Sequence changes in a minibinder against an Lrp/AsnC family regulator

The target was an Lrp/AsnC family leucine-responsive transcriptional regulator from Eubacteriales.

Target sequence: MDSIDYNILKLLKNDGRISHEKIAQVVKLSRPAVRSRIVAMEQAGIIEGYSTLVNYDAFGFNIRVFVYVKVMNMSYKNVIRAIYDAVPNQLMIEEYFRISGEWCILLHVMCHSQENITTFVDEILRIESVVATNTVFIFKS

Starting binder sequence: QKYTEEEQEELDALIKEYNELHLEYRLQGHPGFRFSYGDDDDDDDDELARKLRKVLRKMMKIHKKALARQ

Predicted complex (target, then binder):
């Protein structure tokens, strides 16, 4: 990856909707040359994908939490499946992460009411391999 | 304002469908899910991603209807 590729990447990180024509003007390349470099970075796995910030309030999900889950004696994928099986009505798992340290799994959860969160945590704690949870509410700032 | 009973039943089913599809999408090794608004999204390279976008669009449509009644 050369300095031009690095600059293209920085522009994309700052504005994922930036046009290839605008990138070409900044890095002083043709539009096809920029496209070729971006495709190469995607194929090499340097660019894993693109995402959009979503306002889940537009879907009626006004309550957002992180749920940390501590697990013993079970594979990560089996625990994730069990967690998804435990999801109550009116609750969405926006994303999950495998994390290092004391906690094994981090869930980003959206729901319509606090009752949904209590139900979900109670069901997670019934999973045999789950030792503990910790729920952190995300406040708007 | 709360949703109608019919809307709530539809939303419950859509949320359940989302969670099932999202798990399947992630277990296939995708690094993340991309959501796009509107009908002009012509990205058809992944059937699961297409299904997820459709479910989310349906949920947003129901929520917009509920807001319009307030």
């Amino acid at each position: 990856m050369d300095s031009i590729d690095y600059n293209i990447l920085k522009l994309l990180k700052n504005d994922g909707r930036i046009s290839h024509e605008k990138i070409a003007q900044v890095v002083k390349l043709s539009r096809p040359a920029v496209r070729s470099r971006i495709v190469a970075m995607e194929q090499a796995g340097i660019i894993e994908g693109y995402s959009t910030l979503v306002n889940y309030d537009a879907f009626g999900f006004n309550i957002r939490v992180f749920v940390y889950v501590k697990v013993m004696n079970m594979s990560y994928k089996n625990v994730i499946r069990a967690i998804y099986d435990a999801v109550p009505n009116q609750l969405m798992i926006e994303e999950y992460f495998r994390i290092s340290g004391e906690w094994c799994i981090l869930l980003h959860v959206m729901c319509h009411s606090q009752e949904n969160i209590t139900t979900f945590v109670d069901e997670i704690l019934r999973i045999e391999s789950v030792v503990a949870t910790n729920t952190v509410f995300i406040f708007k700032s | 304002q709360k949703y109608t009973e019919e809307e709530q039943e539809e939303l419950d089913a859509l949320i359940k469908e989302y969670n099932e599809l999202h798990l399947e999408y992630r277990l296939q090794g995708h690094p993340g899910f991309r959501f796009s608004y509107g009908d002009d999204d012509d990205d058809d390279d992944d059937e699961l991603a297409r299904k997820l976008r459709k479910v989310l669009r349906k949920m947003m449509k129901i929520h917009k209807k509920a807001l319009a009644r307030q």

All structures here were modeled, and every effect on binding is a prediction rather than a measurement.

1. The replacement I15W, in the binder's first helix, made binding far less likely, by the model. I15 had nestled against target F61, Q90 and M92, but with tryptophan the binder could not be placed reliably. The large indole ring probably did not fit this mostly hydrophobic patch. The starting design remained the parent sequence.

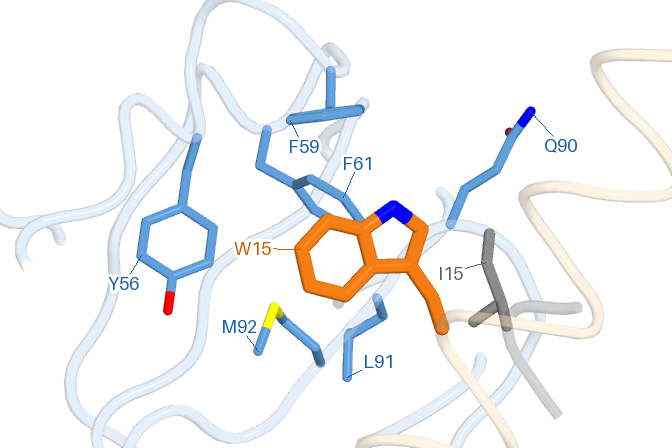
I15W near target F61, Q90 and M92, with the old side chain in gray, the new one in orange and target residues in blue. Throughout, dashed lines are the polar contacts of just the one model drawn; the discussion ignores those that don't recur across predictions.

2. Y3W, in the binder's N-terminal loop, was predicted to boost binding. Tryptophan kept the tyrosine's contact with target H112 and also reached target G60. Farther away, binder R34 gained hydrogen bonds to the target backbone at G16 and I18, and binder S36 met target R17, while binder Y18 lost its bond to the backbone of target I93. The benefit may therefore have involved more than the broader ring. This variant became the parent sequence.

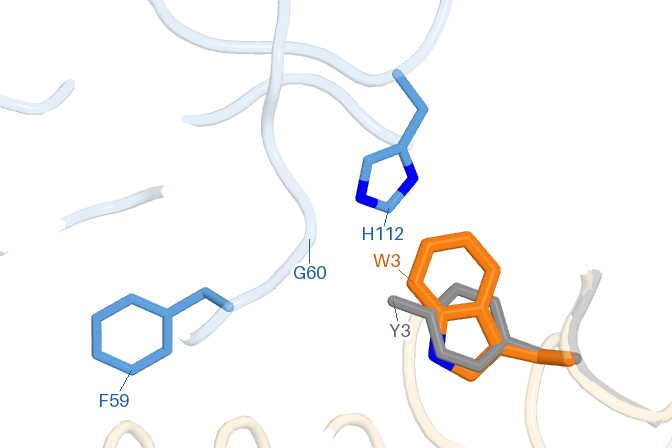
Y3W beside target F59, G60 and H112, with the old binder overlaid on the new pose.

3. I15V and L23M in the first helix, together with M60I and H63Y in the second, gave a variant that the model found more likely to bind. V15 stayed against target F61 and M92, and M23, like leucine, lay on target R81 and Y84. I60 only grazed target F59, while Y63 covered target A58 and F59 without histidine's hydrogen bond to the target D57 backbone. The binder shifted, bringing its W3 and L11 onto target F59 and restoring the bond from its Y18 to target I93. No single replacement can be credited, and all four joined the parent sequence.

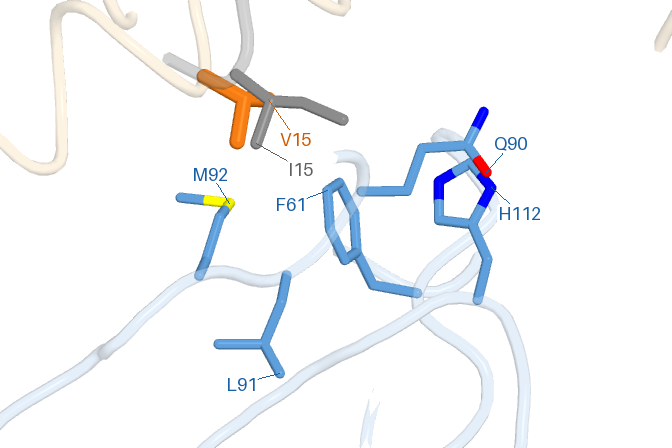
I15V among target F61, Q90, L91 and M92.

4. Combining G32L, F35V, M59K and Y63M was predicted to diminish binding sharply. In the binder's strand, F35 had rested on target T52 and V54 and paired its backbone with T52; valine lost that packing and paired with target Y50 instead. M63 no longer reached target A58, K59 put a charge beside the ring of target F59, and L32 pressed on target E95. Disturbed strand pairing was a plausible cause, though it was not isolated. The set was dropped.

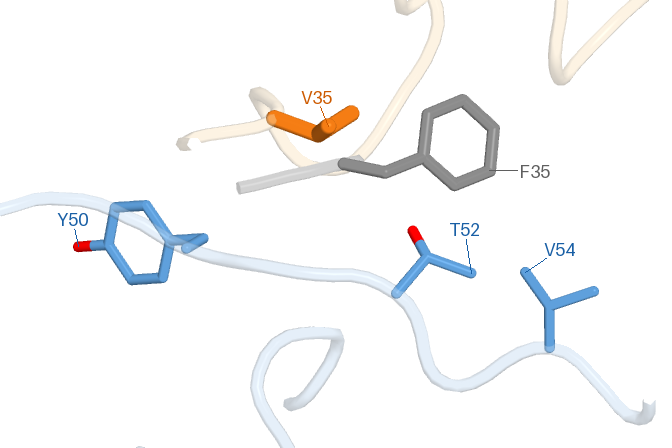
F35V alongside target Y50, T52 and V54.

5. With H22Q in the first helix, the design was much less likely to bind, by the model. Histidine had hydrogen-bonded to target Y84 and E95 and leaned against E95. Glutamine bonded to Y84 and the nearby target backbone but let go of E95, and binder R26 also lost its packing there. Hydrogen bonding alone apparently could not substitute for the ring.

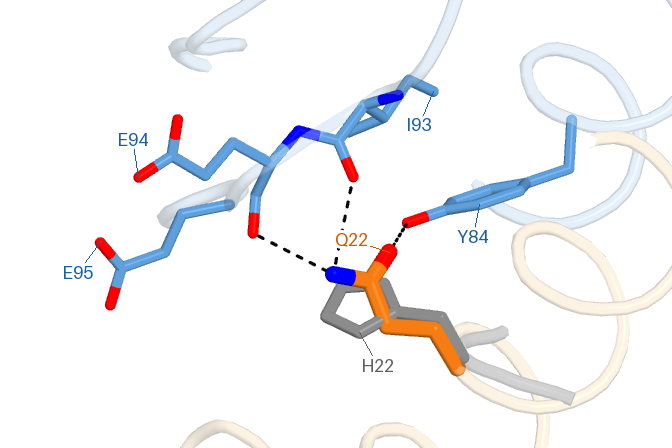
H22Q with target Y84, I93, E94 and E95.

6. M23W, one residue along, greatly diminished predicted binding. Methionine had lain against R81 and Y84 on a target helix, whereas the tryptophan variant found no dependable position on the target. Since leucine had also fitted here, the bulky, rigid ring was the likely problem.

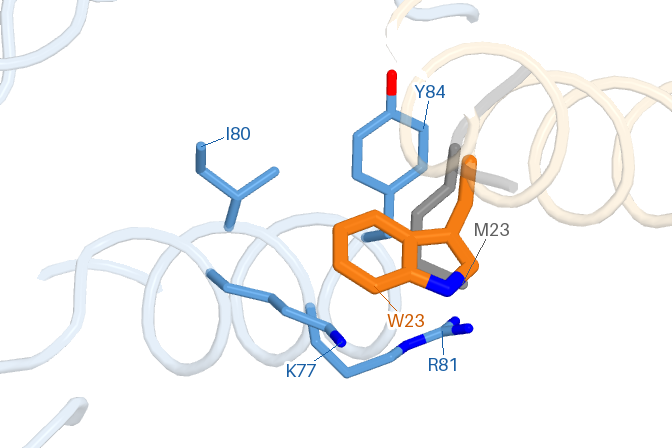
M23W facing target K77, I80, R81 and Y84.

7. The loop replacement F33Y left the design less likely to bind in the model. Both rings merely brushed target E95, so the local contacts did not explain the result. The effect may have been indirect, as packing was lost between binder H22 and target E95 and between binder F35 and target T52.

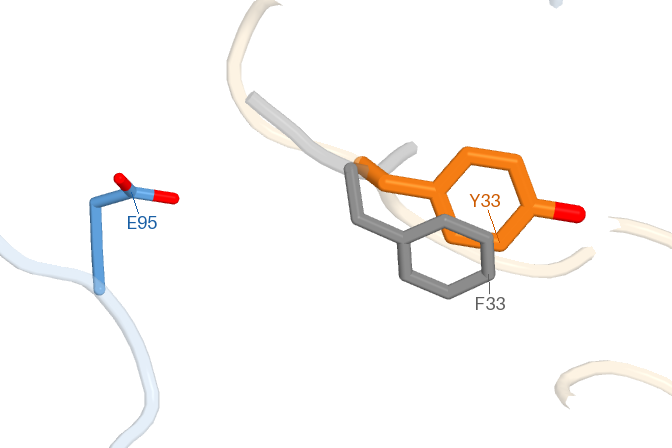
F33Y next to target E95.

8. F33R, at the same position, was predicted to diminish binding. Arginine made only a glancing contact with target S51. Binder H22 lost its hydrogen bond to target E95, and binder F35 lost its backbone bond to target T52 and its contact with target V54. Together with F33Y, this suggested that phenylalanine helps position other interface residues while hardly meeting the target itself.

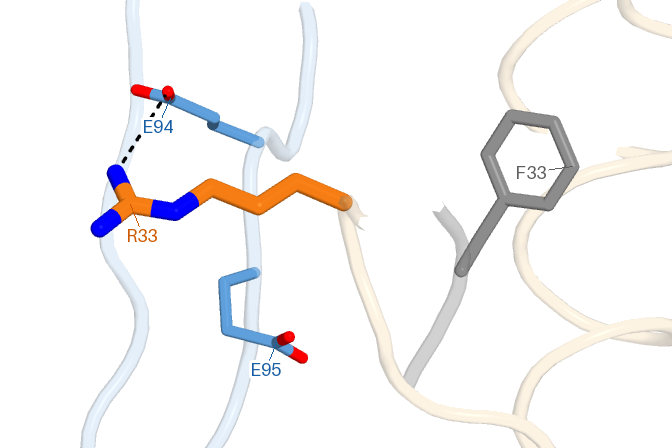
F33R near target E94 and E95.

9. S36E, in the binder's strand, left predicted binding about the same. Serine had skimmed target Y50, S51 and T52, and glutamate was similarly peripheral, with no evident partner for its charge. The parent sequence kept serine.

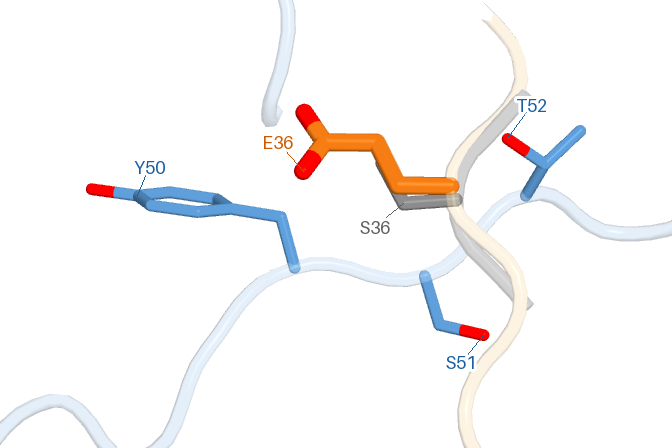
S36E beside target Y50, S51 and T52.

10. By the model, L27F in the first helix made the design far less likely to bind. Phenylalanine still met target K77, I80 and R81, but the backbone hydrogen bond to K77 disappeared. Binder F35 and Y37 also lost their backbone bonds to target T52. Accommodating the larger ring may have pulled the binder's strand out of alignment.

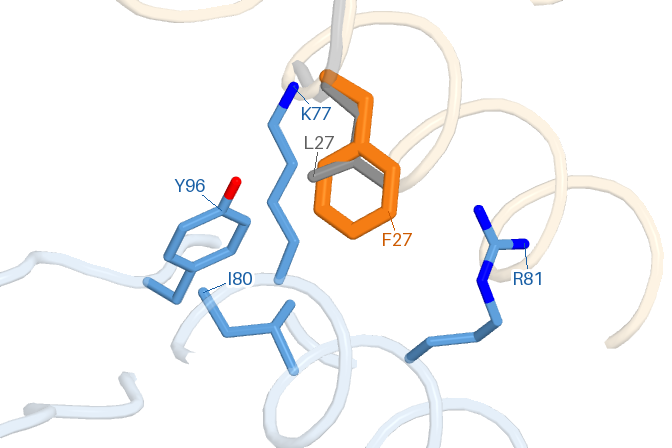
L27F with target K77, I80, R81 and Y96, the old binder being superimposed on the new pose.

11. Predicted binding was diminished by M59V, in the second helix. Valine still touched target F59, but the binder moved: its L11 left F59, and its F35 lost the backbone bond to target T52 and the contact with target V54. Methionine's length may let it reach F59 without displacing the rest of the interface.

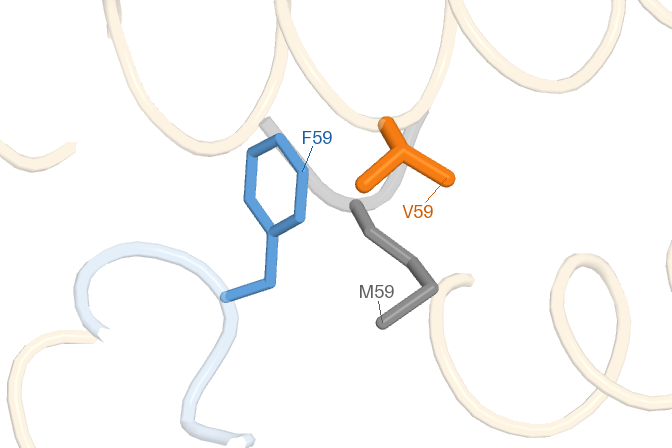
M59V against target F59.

12. The M23Q variant was much less likely to bind, according to the model, which could no longer place it with any certainty. Glutamine resembles methionine in size but ends in a polar amide. Read with M23W, this suggested that the surface formed by target R81 and Y84 needs both hydrophobicity and moderate size.

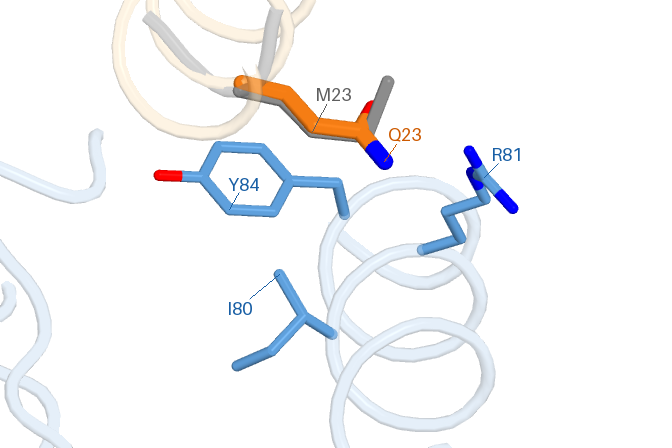
M23Q facing target I80, R81 and Y84.

13. L11R, V15L, G32A and Y63W, made together, were predicted to diminish binding greatly. R11 kept little of leucine's contact with target F59. L15 additionally reached target Q90 and L91, A32 met target E95, and W63 stayed on target A58 and F59, yet binder F35 and Y37 lost their backbone bonds to target T52. Added local contacts apparently did not offset the losses, although no one replacement could be blamed. None was kept.

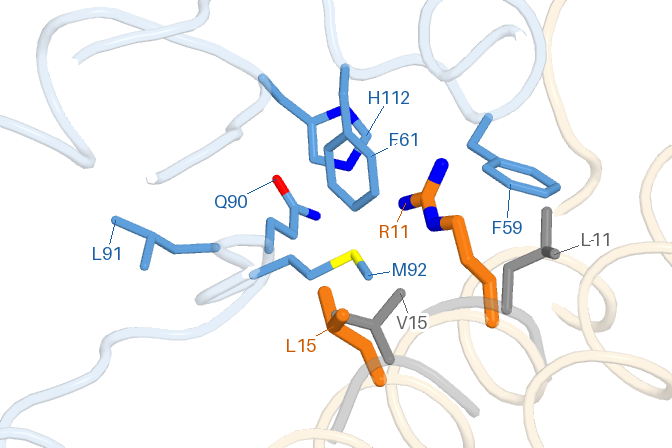
V15L and L11R among target F59, F61, Q90, L91, M92 and H112.

14. Q8T, early in the first helix, made no appreciable difference to predicted binding. Glutamine had only faint contact with target Q90 and H112, and threonine had no lasting contact, so there was probably little to lose. The parent sequence was unchanged.

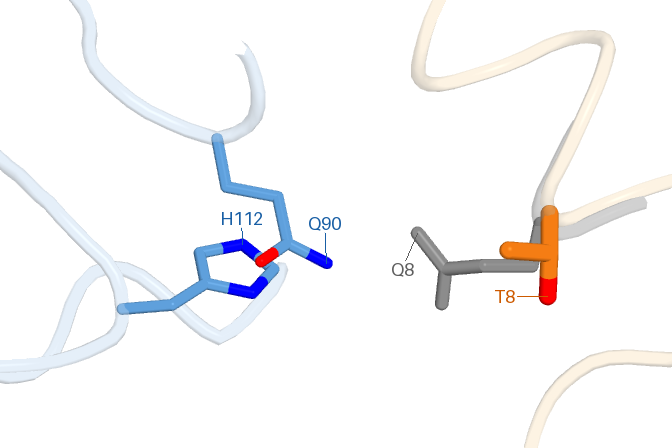
Q8T near target Q90 and H112.

15. With S36N in the strand, the design was more likely to bind, by the model. Asparagine settled against target Y50, which serine had only skimmed. Its compact, neutral amide may suit that aromatic residue better than a small hydroxyl or the longer, charged glutamate. S36N was carried into the parent sequence.

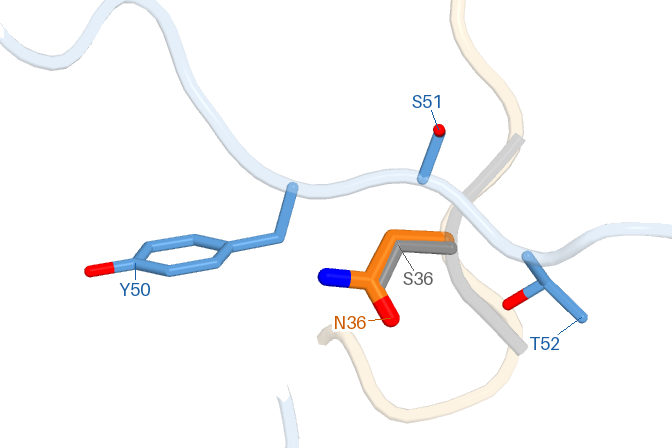
S36N alongside target Y50, S51 and T52.

16. R34K, also in the strand, left modeled binding essentially unchanged. Arginine had hydrogen-bonded to the backbone of target E48 and lain along target G49, Y50 and S51, whereas lysine made only light contacts. The contacts did not explain why this cost so little. Arginine was retained.

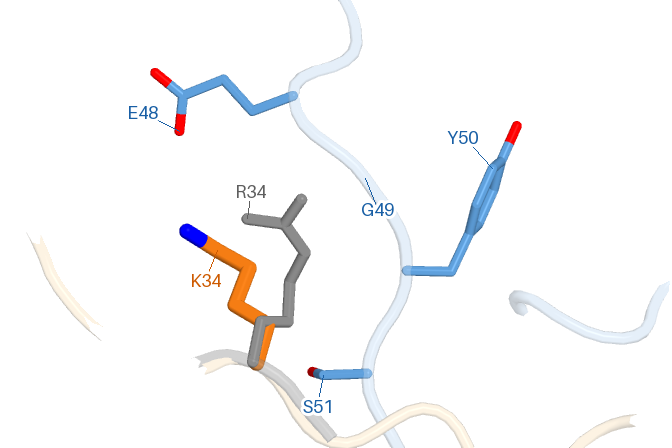
R34K with target E48, G49, Y50 and S51.

17. H22Q, now made in the parent sequence carrying N36, was predicted to diminish binding severely. Glutamine lost histidine's hydrogen bonds to target Y84 and E95, and binder Y18 lost its bond to the target I93 backbone. A similar outcome in both backgrounds strengthened the case for histidine here.

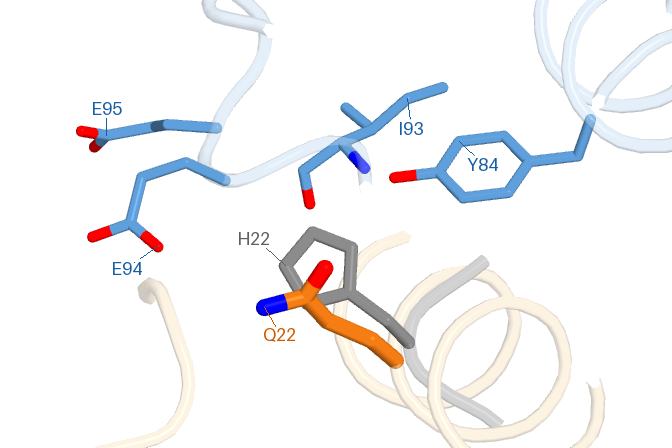
H22Q beside target Y84, I93, E94 and E95.

18. The loop replacement G38D gave a variant about as likely to bind as the parent sequence, by the model. Glycine had made no persistent contact, while aspartate formed a salt bridge with target R17. Surface salt bridges often yield little because both charges are already well solvated, which may have applied here. It was not adopted.

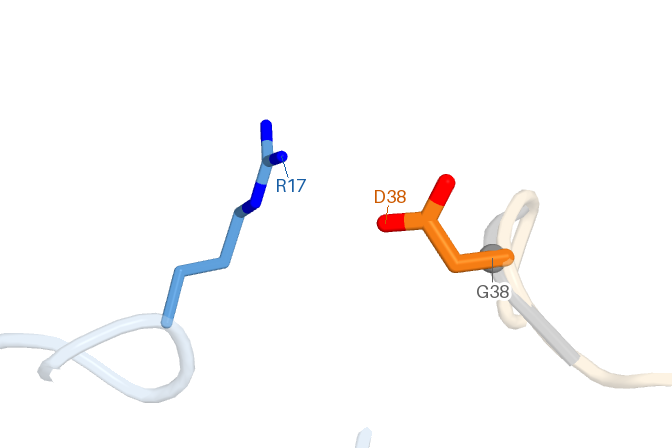
G38D next to target R17.

19. L27S was predicted to diminish binding. Serine gave up leucine's contacts with target K77, I80 and R81, while binder N19 lost its packing against target Y84 and binder H22 its hydrogen bond to target E95. Considered with L27F, this pointed to a preference for a medium-sized aliphatic side chain.

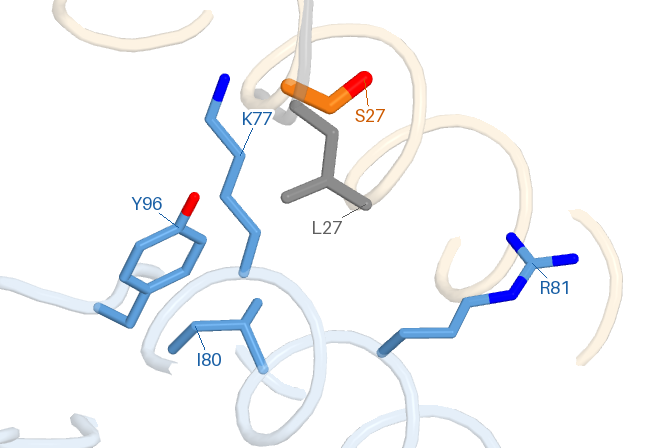
L27S facing target K77, I80, R81 and Y96.

The best design was variant 15, carrying Y3W, I15V, L23M, S36N, M60I and H63Y. The model placed it confidently and found it far more likely to bind than the starting design.

Final binder sequence: QKWTEEEQEELDALVKEYNELHMEYRLQGHPGFRFNYGDDDDDDDDELARKLRKVLRKMIKIYKKALARQ

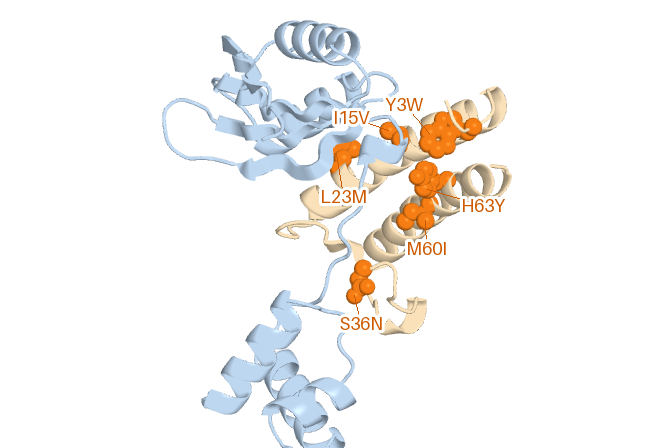
The final complex, with the target in pale blue, the binder in pale orange and side chains that differ from the start as orange spheres.

The predictions favor a binder whose first helix fits the target closely without excess bulk. Binder position 15 suits a modest hydrophobic residue, such as valine, against target F61 and M92. Position 22 favors histidine, bridging target Y84 and E95. Positions 23 and 27 favor medium-sized, nonaromatic hydrophobic residues, here methionine and leucine, along the target helix from K77 to Y84. Binder Y18, N19 and R26 supplied hydrogen bonds to the target backbone, and binder E24 and R26 formed salt bridges with target R81 and E95, respectively, although none of these binder residues was varied.

Beyond that helix, the predictions favor keeping the backbone of binder F35 and Y37 bonded to target T52, with phenylalanine at binder position 33 and asparagine at 36, next to target Y50. They also favor surrounding target F59 with hydrophobic and aromatic side chains, here binder W3, L11, M59 and Y63. They give little reason to add negative charge at binder positions 36 or 38. The choices to avoid in the binder are tryptophan at 15 or 23, glutamine at 22 or 23, phenylalanine or serine at 27, tyrosine or arginine at 33, and valine at 59.